# Swapping antibody loop residues against a streptococcal HicB antitoxin

The target was a HicB family antitoxin from a type II toxin-antitoxin system of Streptococcus, possibly a single domain of the protein. Its binding site spanned a helical face, neighboring strands and nearby loops.

Target sequence: MIKNYPAIFHNEANGRYWVEFPDFAGGTQGDNLEEARRNAKEFLSGVLETYYIEKMPLPDPSNLDTLCTCDGHVEFVEV

Starting antibody Fv: VH: QVQLVQSGAEVKKPGSSVKVSCKASGYRFRVFPIHWVRQAPGQGLEWMGEIQPSSGFTDYNQRFKGRVTITADESTSTAYMELSSLRSEDTAVYYCARLAYLGGKLDVIWGQGTLVTVSS VL: DIVMTQTPLSLSVTPGQPASISCRSSQSLLYRRGDTSLHWYLQKPGQSPQLLIYEVSNRASGVPDRFSGSGSGTDFTLKISRVEAEDVGVYYCMQDLRNRLTFGQGTKLEIK

Co-folded model of the target and the binder:
Amino acid sequence: MIKNYPAIFHNEANGRYWVEFPDFAGGTQGDNLEEARRNAKEFLSGVLETYYIEKMPLPDPSNLDTLCTCDGHVEFVEV
Amino acid sequence: QVQLVQSGAEVKKPGSSVKVSCKASGYRFRVFPIHWVRQAPGQGLEWMGEIQPSSGFTDYNQRFKGRVTITADESTSTAYMELSSLRSEDTAVYYCARLAYLGGKLDVIWGQGTLVTVSS
Amino acid sequence: DIVMTQTPLSLSVTPGQPASISCRSSQSLLYRRGDTSLHWYLQKPGQSPQLLIYEVSNRASGVPDRFSGSGSGTDFTLKISRVEAEDVGVYYCMQDLRNRLTFGQGTKLEIK
Repeated sequence: MIKNYPAIFHNEANGRYWVEFPDFAGGTQGDNLEEARRNAKEFLSGVLETYYIEKMPLPDPSNLDTLCTCDGHVEFVEV
Repeated sequence: QVQLVQSGAEVKKPGSSVKVSCKASGYRFRVFPIHWVRQAPGQGLEWMGEIQPSSGFTDYNQRFKGRVTITADESTSTAYMELSSLRSEDTAVYYCARLAYLGGKLDVIWGQGTLVTVSS
Repeated sequence: DIVMTQTPLSLSVTPGQPASISCRSSQSLLYRRGDTSLHWYLQKPGQSPQLLIYEVSNRASGVPDRFSGSGSGTDFTLKISRVEAEDVGVYYCMQDLRNRLTFGQGTKLEIK
């Protein structure tokens, strides 16, 4: 089953991005937005596969209404 | 069983380089970052950097930037840390560690450590 | 980088007595979901570090309930309600915000 999860892309002062996944306590990075997007897909793909292997229930994706984006912007990541 | 197994101890001369390996087993290597942390004799833990194995993305402690290179080989599930221009103060135990958040729980696996001795 | 400061750096405790270790970060370790990127490790003599407490107050698997963590924001505490001989070693606080790790200086716990 294909899953979409929101990710918050935080632009850091040096142009790098920290990508936060609210539904998974973790994230990834990139030196620019395009790289951060690619890395976010790889991160999500691997976490979902790990949940599958470990037989862990997937969290429901957070709704945009419940997210605080503060200093970032939201993109939904699909794998 | 989740494991990180590191290469053996090394004795090096000042000015040379060392490359320590960290072989992962028991989990999906490609996803979770591998961190490198060192500990000089009688001293605390010092973070050197990390790699995300699938993308090759790296992030380094500025104190080592320029001397440290972290790489990963997905086909062998092995991460590497290379430290160049060695000095006597680089004598330390070097650890790899995998940090993963799974189900909101932090799961950490440390390698056994690799002693690198730098002496003339 | 985020600086982690531990106090005390050395602690000598009579068996059965409590111990308390403080950790202060130079920045808030809170992130978006109310989670806090503060963890505690014990490094026993001759061993790799082992996780004791994650995200301030959660005991890692197999960790006895005499270990507890508390705090918020920038100020955190590890407590051992009754110190045992097996608790000797060096205790580190660590933060992992944005996958960058920094450690406190360590607190050496000894039995007297």

All structures and outcomes here were computed, not measured in an experiment. The prefixes H: and L: mark the binder's heavy and light chains, while target residues have no prefix. Numbering is sequential along each chain.

In the starting model, the first heavy-chain loop, CDR-H1, lay along the helix around Gly46. CDR-H2 met Arg16 and Gln29, and CDR-H3 reached Ala25 and Tyr51. On the light chain, CDR-L1 faced Glu20 and Pro22, and CDR-L3 covered Trp18. Each mutant was made from the best design so far, the current lead, and compared with it.

## L:R32Y

The predicted effect of L:R32Y on binding was strongly favorable. In CDR-L1, arginine had rested against Glu20 and Cys68. Tyrosine nestled among Ile8, Pro22, Leu67 and Cys68, hydrogen-bonded to the target backbone from Thr66 to Cys68, and bonded to Glu20 through its own backbone. This largely nonpolar patch probably suited an uncharged residue better. The mutant became the current lead.

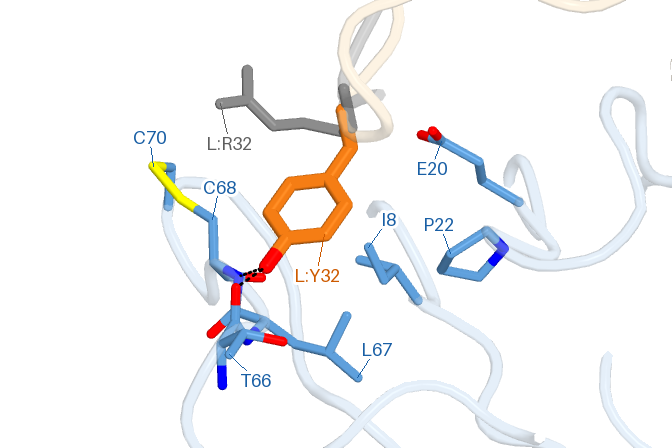
L:R32Y, with the old side chain gray, the new one orange, and target residues including Ile8, Glu20, Pro22 and Cys68 blue. Here and below, any dashes link polar atoms that lie close in one sampled model; some don't hold up in repeat predictions, and the text doesn't count them.

## H:V31K and L:Y32E

The mutant combining H:V31K and L:Y32E was predicted to be far less able to bind. H:Val31 had touched Gly46 and Val47, and L:Tyr32 had filled the patch beside Glu20, but the mutant could not be placed reliably on the target. Lysine may have crowded the helix, or glutamate may have repelled Glu20. Neither could be blamed alone, and both were dropped.

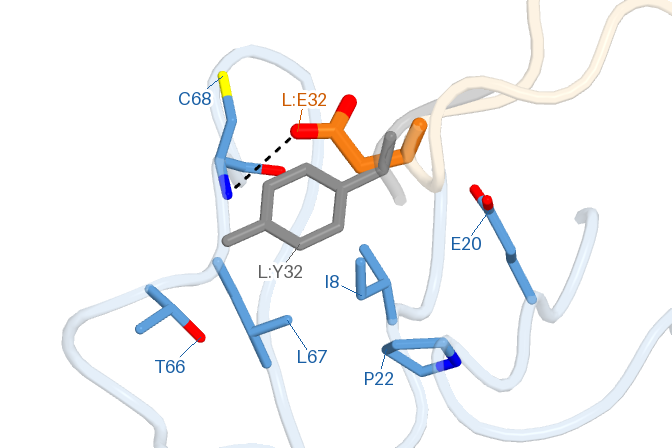
L:Y32E, shown with target residues Ile8, Glu20, Pro22 and Cys68.

## H:R30Y

Following H:R30Y, the binder was expected to hold the target less tightly. This CDR-H1 position traded a salt bridge with Glu42 for a hydrogen bond to Glu49. A positive charge apparently served better beside these acidic helix residues, and the arginine stayed.

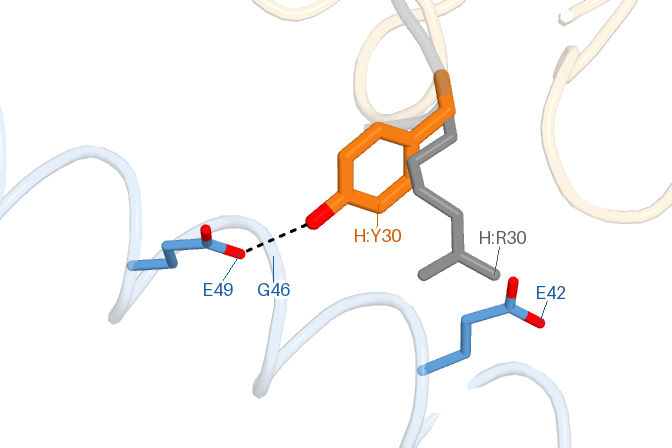
H:R30Y, shown with target residues Glu42, Gly46 and Glu49.

## L:R33N

Modelling suggested that L:R33N left affinity about where it was. Asparagine preserved the CDR-L1 contact with Pro22 and added a hydrogen bond to that residue's backbone, while L:Arg98 lost a salt bridge with Asp71. Gain and loss may have balanced, and the swap was not kept.

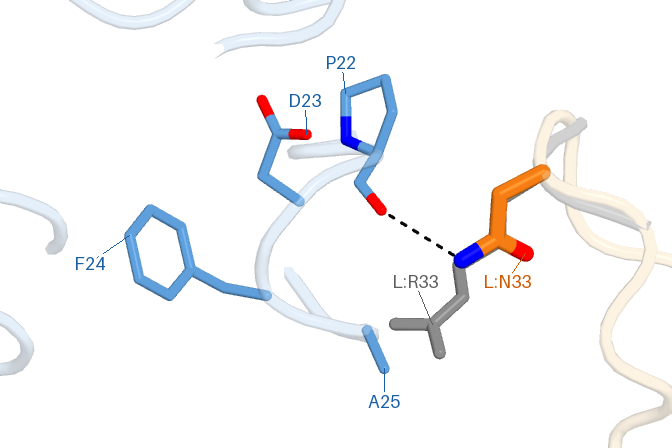
L:R33N beside the target stretch from Pro22 to Ala25.

## H:R28L

With H:R28L, predicted target engagement improved relative to the current lead. Arginine in CDR-H1 had touched Ile53 and formed a salt bridge with Glu49, whereas leucine lay against Gly46 and Glu49. Nearby, H:Arg30 gained a hydrogen bond to Ser45, and H:Val31 shifted from Val47 to Phe43. A compact nonpolar side chain seemed worth more here than the ion pair. The swap was carried forward.

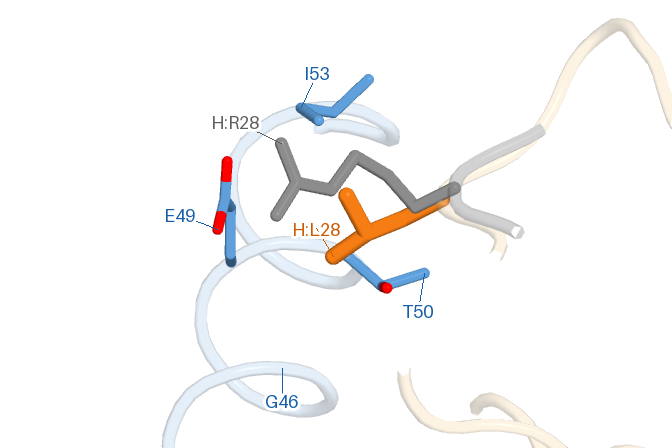
H:R28L, shown with target residues Gly46, Glu49, Thr50 and Ile53.

## H:Y101M and L:Y32M

Together, H:Y101M and L:Y32M were computed to be neutral for binding. In CDR-H3, methionine touched Ala25 as tyrosine had. L:Met32 lost the Pro22 contact and the hydrogen bond to Cys68, but still lay against Ile8, Leu67 and Cys68 and retained its backbone bond to Glu20. Neither aromatic ring appeared essential in this pairing. The current lead was unchanged.

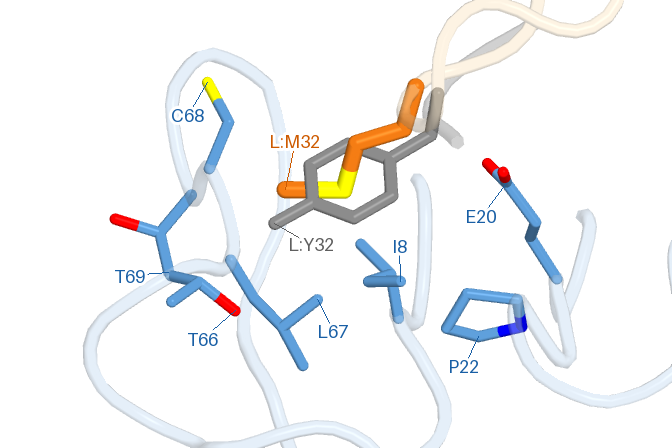
L:Y32M, shown with target residues Ile8, Glu20, Leu67 and Cys68.

## H:S55N and H:Y101F

The mutant carrying H:S55N and H:Y101F was predicted to be about as able to bind as the current lead. In CDR-H2, asparagine hydrogen-bonded to Asn39, which serine had only grazed. Phenylalanine kept the Ala25 contact without a hydroxyl group. Hydrogen bonds from H:Arg30 to Ser45 and from L:Arg98 to Gln29 disappeared, perhaps offsetting the gain. Neither swap was adopted.

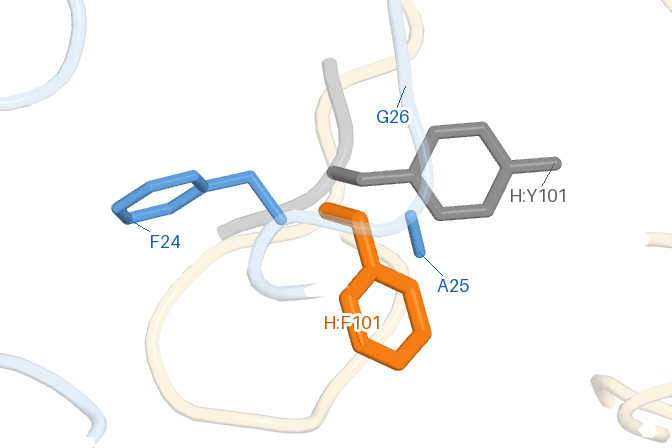
H:Y101F, shown with target residues Phe24, Ala25 and Gly26.

## H:S55Y

After H:S55Y, the binder was expected to bind about as tightly as before. Tyrosine reached farther than serine, hydrogen-bonding to Thr28 and leaning on Asn39 and Glu42. Elsewhere, L:Arg100 came close to the similarly charged Arg16. The extra contact brought no net benefit, so serine remained.

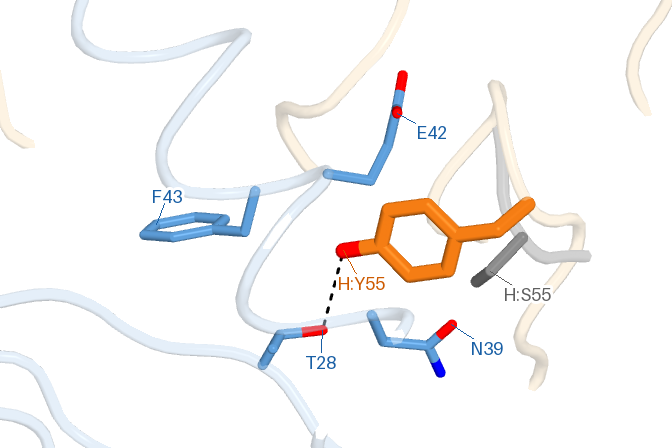
H:S55Y, shown with target residues Thr28, Asn39, Glu42 and Phe43.

## H:V31L

The model suggested that H:V31L left affinity far lower than before. Valine had fitted against Phe43 and Gly46, but leucine touched only Gly46. Its neighbors suffered too: H:Leu28 lost Gly46, H:Arg30 lost Ser45, and H:Phe32 lost Val47. Glycine lets a partner approach a helix closely, and the longer leucine probably disturbed that close seating of CDR-H1. Valine was retained.

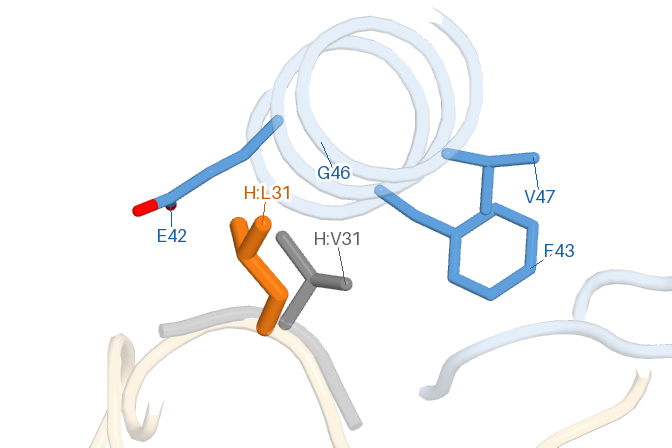
H:V31L, shown with target residues Glu42, Phe43, Gly46 and Val47.

## H:E50D

Modelled target engagement with H:E50D was comparable to that of the current lead. Glutamate in CDR-H2 had only brushed Gln29, and the shorter aspartate made no lasting contact. H:Asp59 gained a hydrogen bond to Gln29, while L:Tyr32 lost its hold on Cys68. The position seemed peripheral, and the swap was set aside.

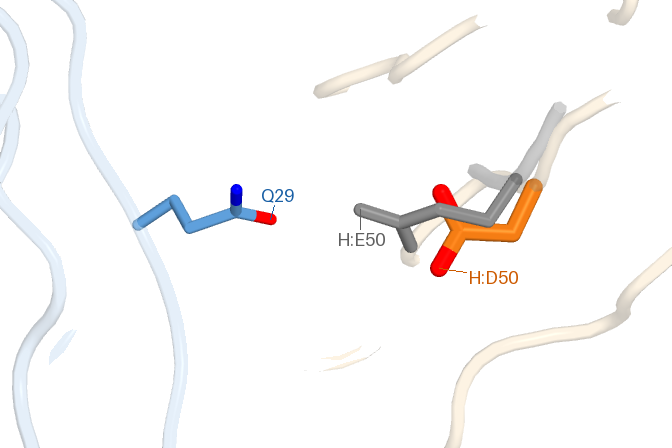
H:E50D, shown with target residue Gln29.

## L:Y31R and L:Y32S

The predicted effect of L:Y31R with L:Y32S was favorable for binding. L:Tyr31 had rested on Glu20, whereas arginine only skimmed Glu20 and Ala25. L:Ser32 gave up tyrosine's nonpolar contacts but kept the backbone bond to Glu20, added a side-chain hydrogen bond to it, and paired backbone to backbone with Cys68.

L:Arg33 also gained a salt bridge with Asp23 and contact with Leu67, and H:Gln52 bonded to the Gly27 backbone. The loop may have settled into a better polar fit, though neither swap could be credited alone. Both entered the current lead.

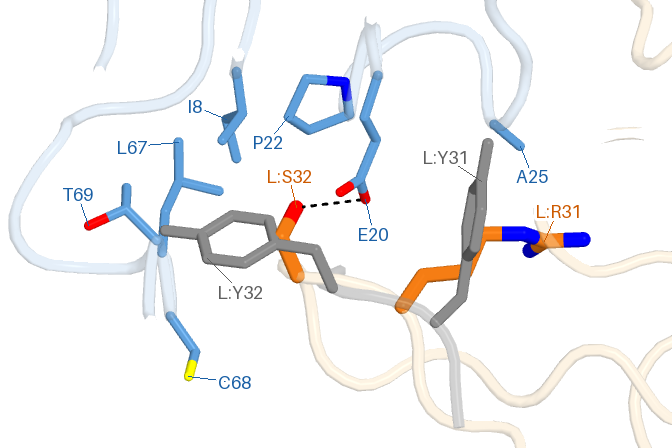
L:Y31R and L:Y32S, shown with target residues Glu20, Pro22, Ala25 and Cys68.

## H:G104M

H:G104M was predicted to leave the binder about equally able to bind. Glycine in CDR-H3 had scarcely reached Tyr51. Methionine found Phe24 and Ala25, but H:Leu102 lost Thr50 and Tyr51. The loop apparently exchanged one patch for another, and glycine was kept.

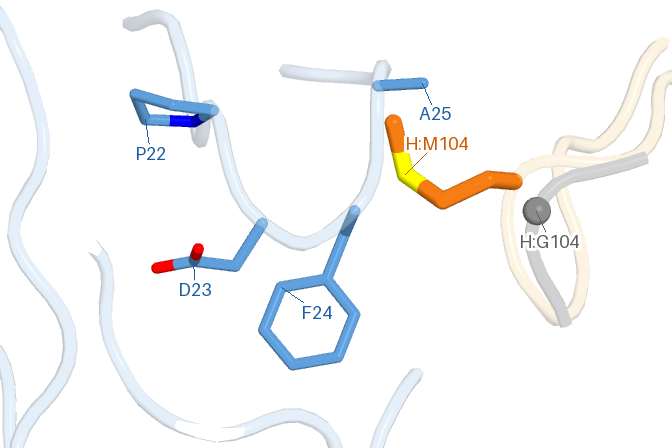
H:G104M, shown with target residues Pro22, Asp23, Phe24 and Ala25.

## H:G103F

Following H:G103F, binding was expected to be about as tight as in the current lead. The backbone hydrogen bond to Tyr51 survived, and the new ring lay against Met56 and Pro57. The contacts did not explain why this added packing brought no gain. The swap was not carried forward.

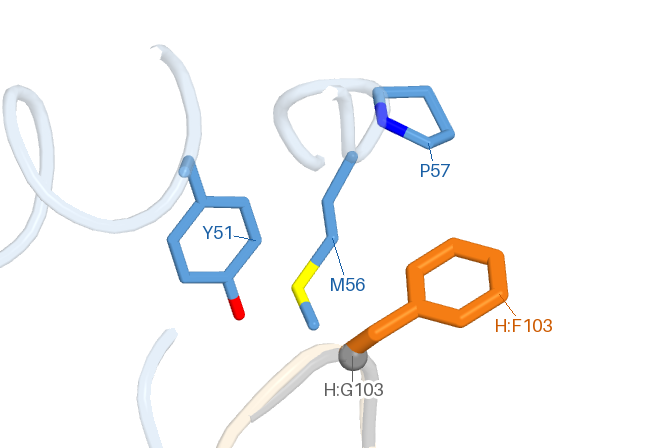
H:G103F, shown with target residues Tyr51, Met56 and Pro57.

## L:R98V

Modelling suggested that L:R98V lowered affinity. Arginine in CDR-L3 had lain against His10 and Trp18 and formed a salt bridge with Glu12. Valine kept only Trp18, and H:Gln52 and H:Leu102 also lost contacts. These strands probably favored arginine's combination of reach and charge, so it stayed.

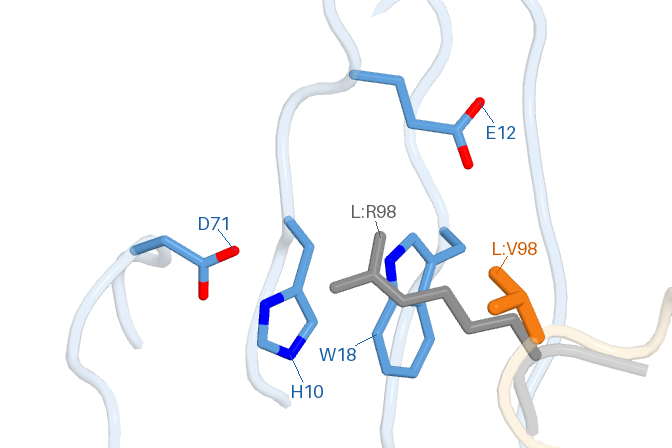
L:R98V, shown with target residues His10, Glu12, Trp18 and Asp71.

## H:L28V

With H:L28V, predicted target engagement was comparable to that of the current lead. Leucine had touched Gly46 and Glu49, while valine touched Glu49 and Thr50. Either aliphatic side chain seemed adequate on this part of the helix, and leucine remained.

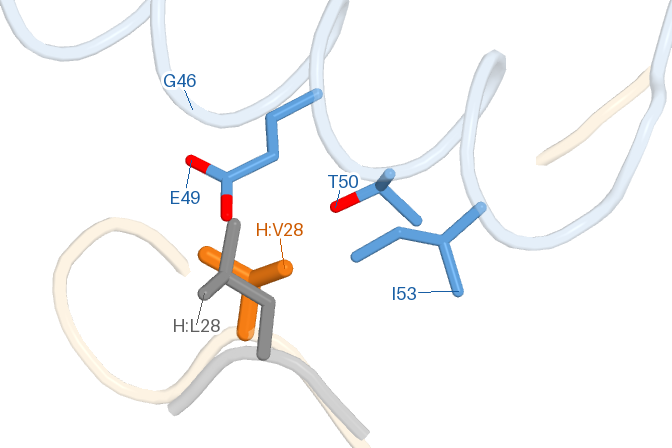
H:L28V, shown with target residues Gly46, Glu49, Thr50 and Ile53.

## L:S32R

The computed effect of L:S32R on binding was strongly unfavorable. Arginine touched Ile8 and Glu20 and formed a salt bridge with Asp71, but serine's hydrogen bonds to Glu20 and Cys68 vanished. So did the links from L:Arg33 to Asp23, H:Gln52 to Gly27 and H:Leu102 to Tyr51. The new ion pair apparently could not replace that network, and the swap was rejected.

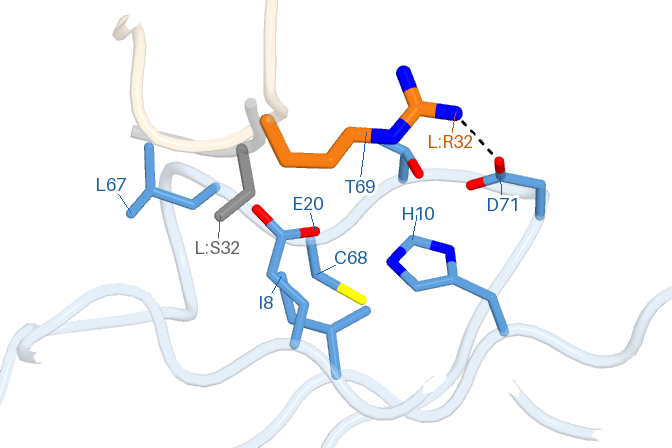
L:S32R, shown with target residues Ile8, Glu20, Cys68 and Asp71.

## H:E50D in the L:Arg31 and L:Ser32 background

The model suggested that H:E50D again left affinity about where it was. Shortening the side chain removed its faint contact with Gln29, and this time H:Phe57 gained contact with Asp31. The position still appeared to contribute little, and glutamate stayed.

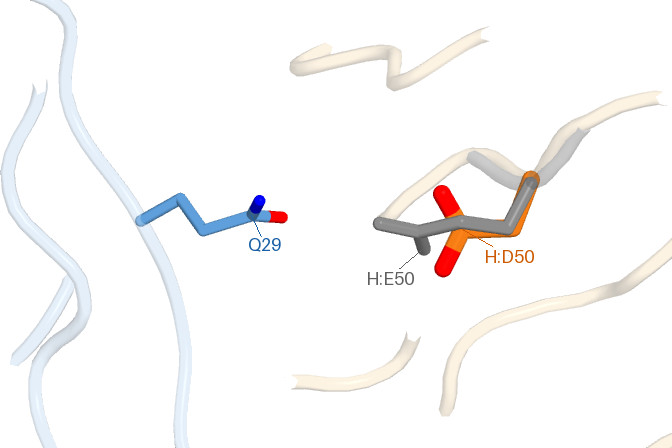
H:E50D beside target residue Gln29.

## The final design

The best design overall carried H:R28L, L:Y31R and L:R32S relative to the start, and its predicted binding was far better. Its interface was modelled with confidence.

Final sequence: VH: QVQLVQSGAEVKKPGSSVKVSCKASGYLFRVFPIHWVRQAPGQGLEWMGEIQPSSGFTDYNQRFKGRVTITADESTSTAYMELSSLRSEDTAVYYCARLAYLGGKLDVIWGQGTLVTVSS VL: DIVMTQTPLSLSVTPGQPASISCRSSQSLLRSRGDTSLHWYLQKPGQSPQLLIYEVSNRASGVPDRFSGSGSGTDFTLKISRVEAEDVGVYYCMQDLRNRLTFGQGTKLEIK

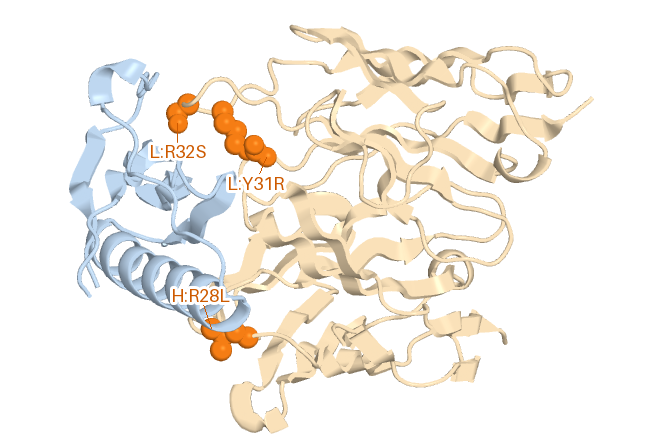
The whole final complex, with the target pale blue, the binder pale orange and the side chains that differ from the start as orange spheres.

## What this target wants from a binder

In CDR-L1, the predictions favored an uncharged residue at L:32 whose backbone could bond to Glu20. Tyrosine, methionine and serine all made that bond, and serine paired with L:Arg31 ranked highest. Arginine at L:32 lacked it and fared far worse in both backgrounds, making it a residue to avoid.

Along the helix, the predictions favored leucine or valine at H:28 and a compact valine at H:31, facing Gly46. Leucine at H:31 was very costly, as was lysine there combined with L:Glu32. Positive charge was preferred at H:Arg30, which paired with Glu42 initially and Glu49 in the final model, and at L:Arg98, which reached Glu12 on the strands. Replacing either with the uncharged residue tested weakened predicted binding.

H:Phe32, H:Gln52, H:Phe57, H:Asp59, H:Leu102 and L:Asn99 also supported the final interface, though no swap tested them. Added bulk at H:55, H:103 or H:104 brought no advantage. Overall, the predictions favored side chains that preserved the fit of CDR-H1 on the helix and the backbone hydrogen bonding of CDR-L1 over those that merely added contacts.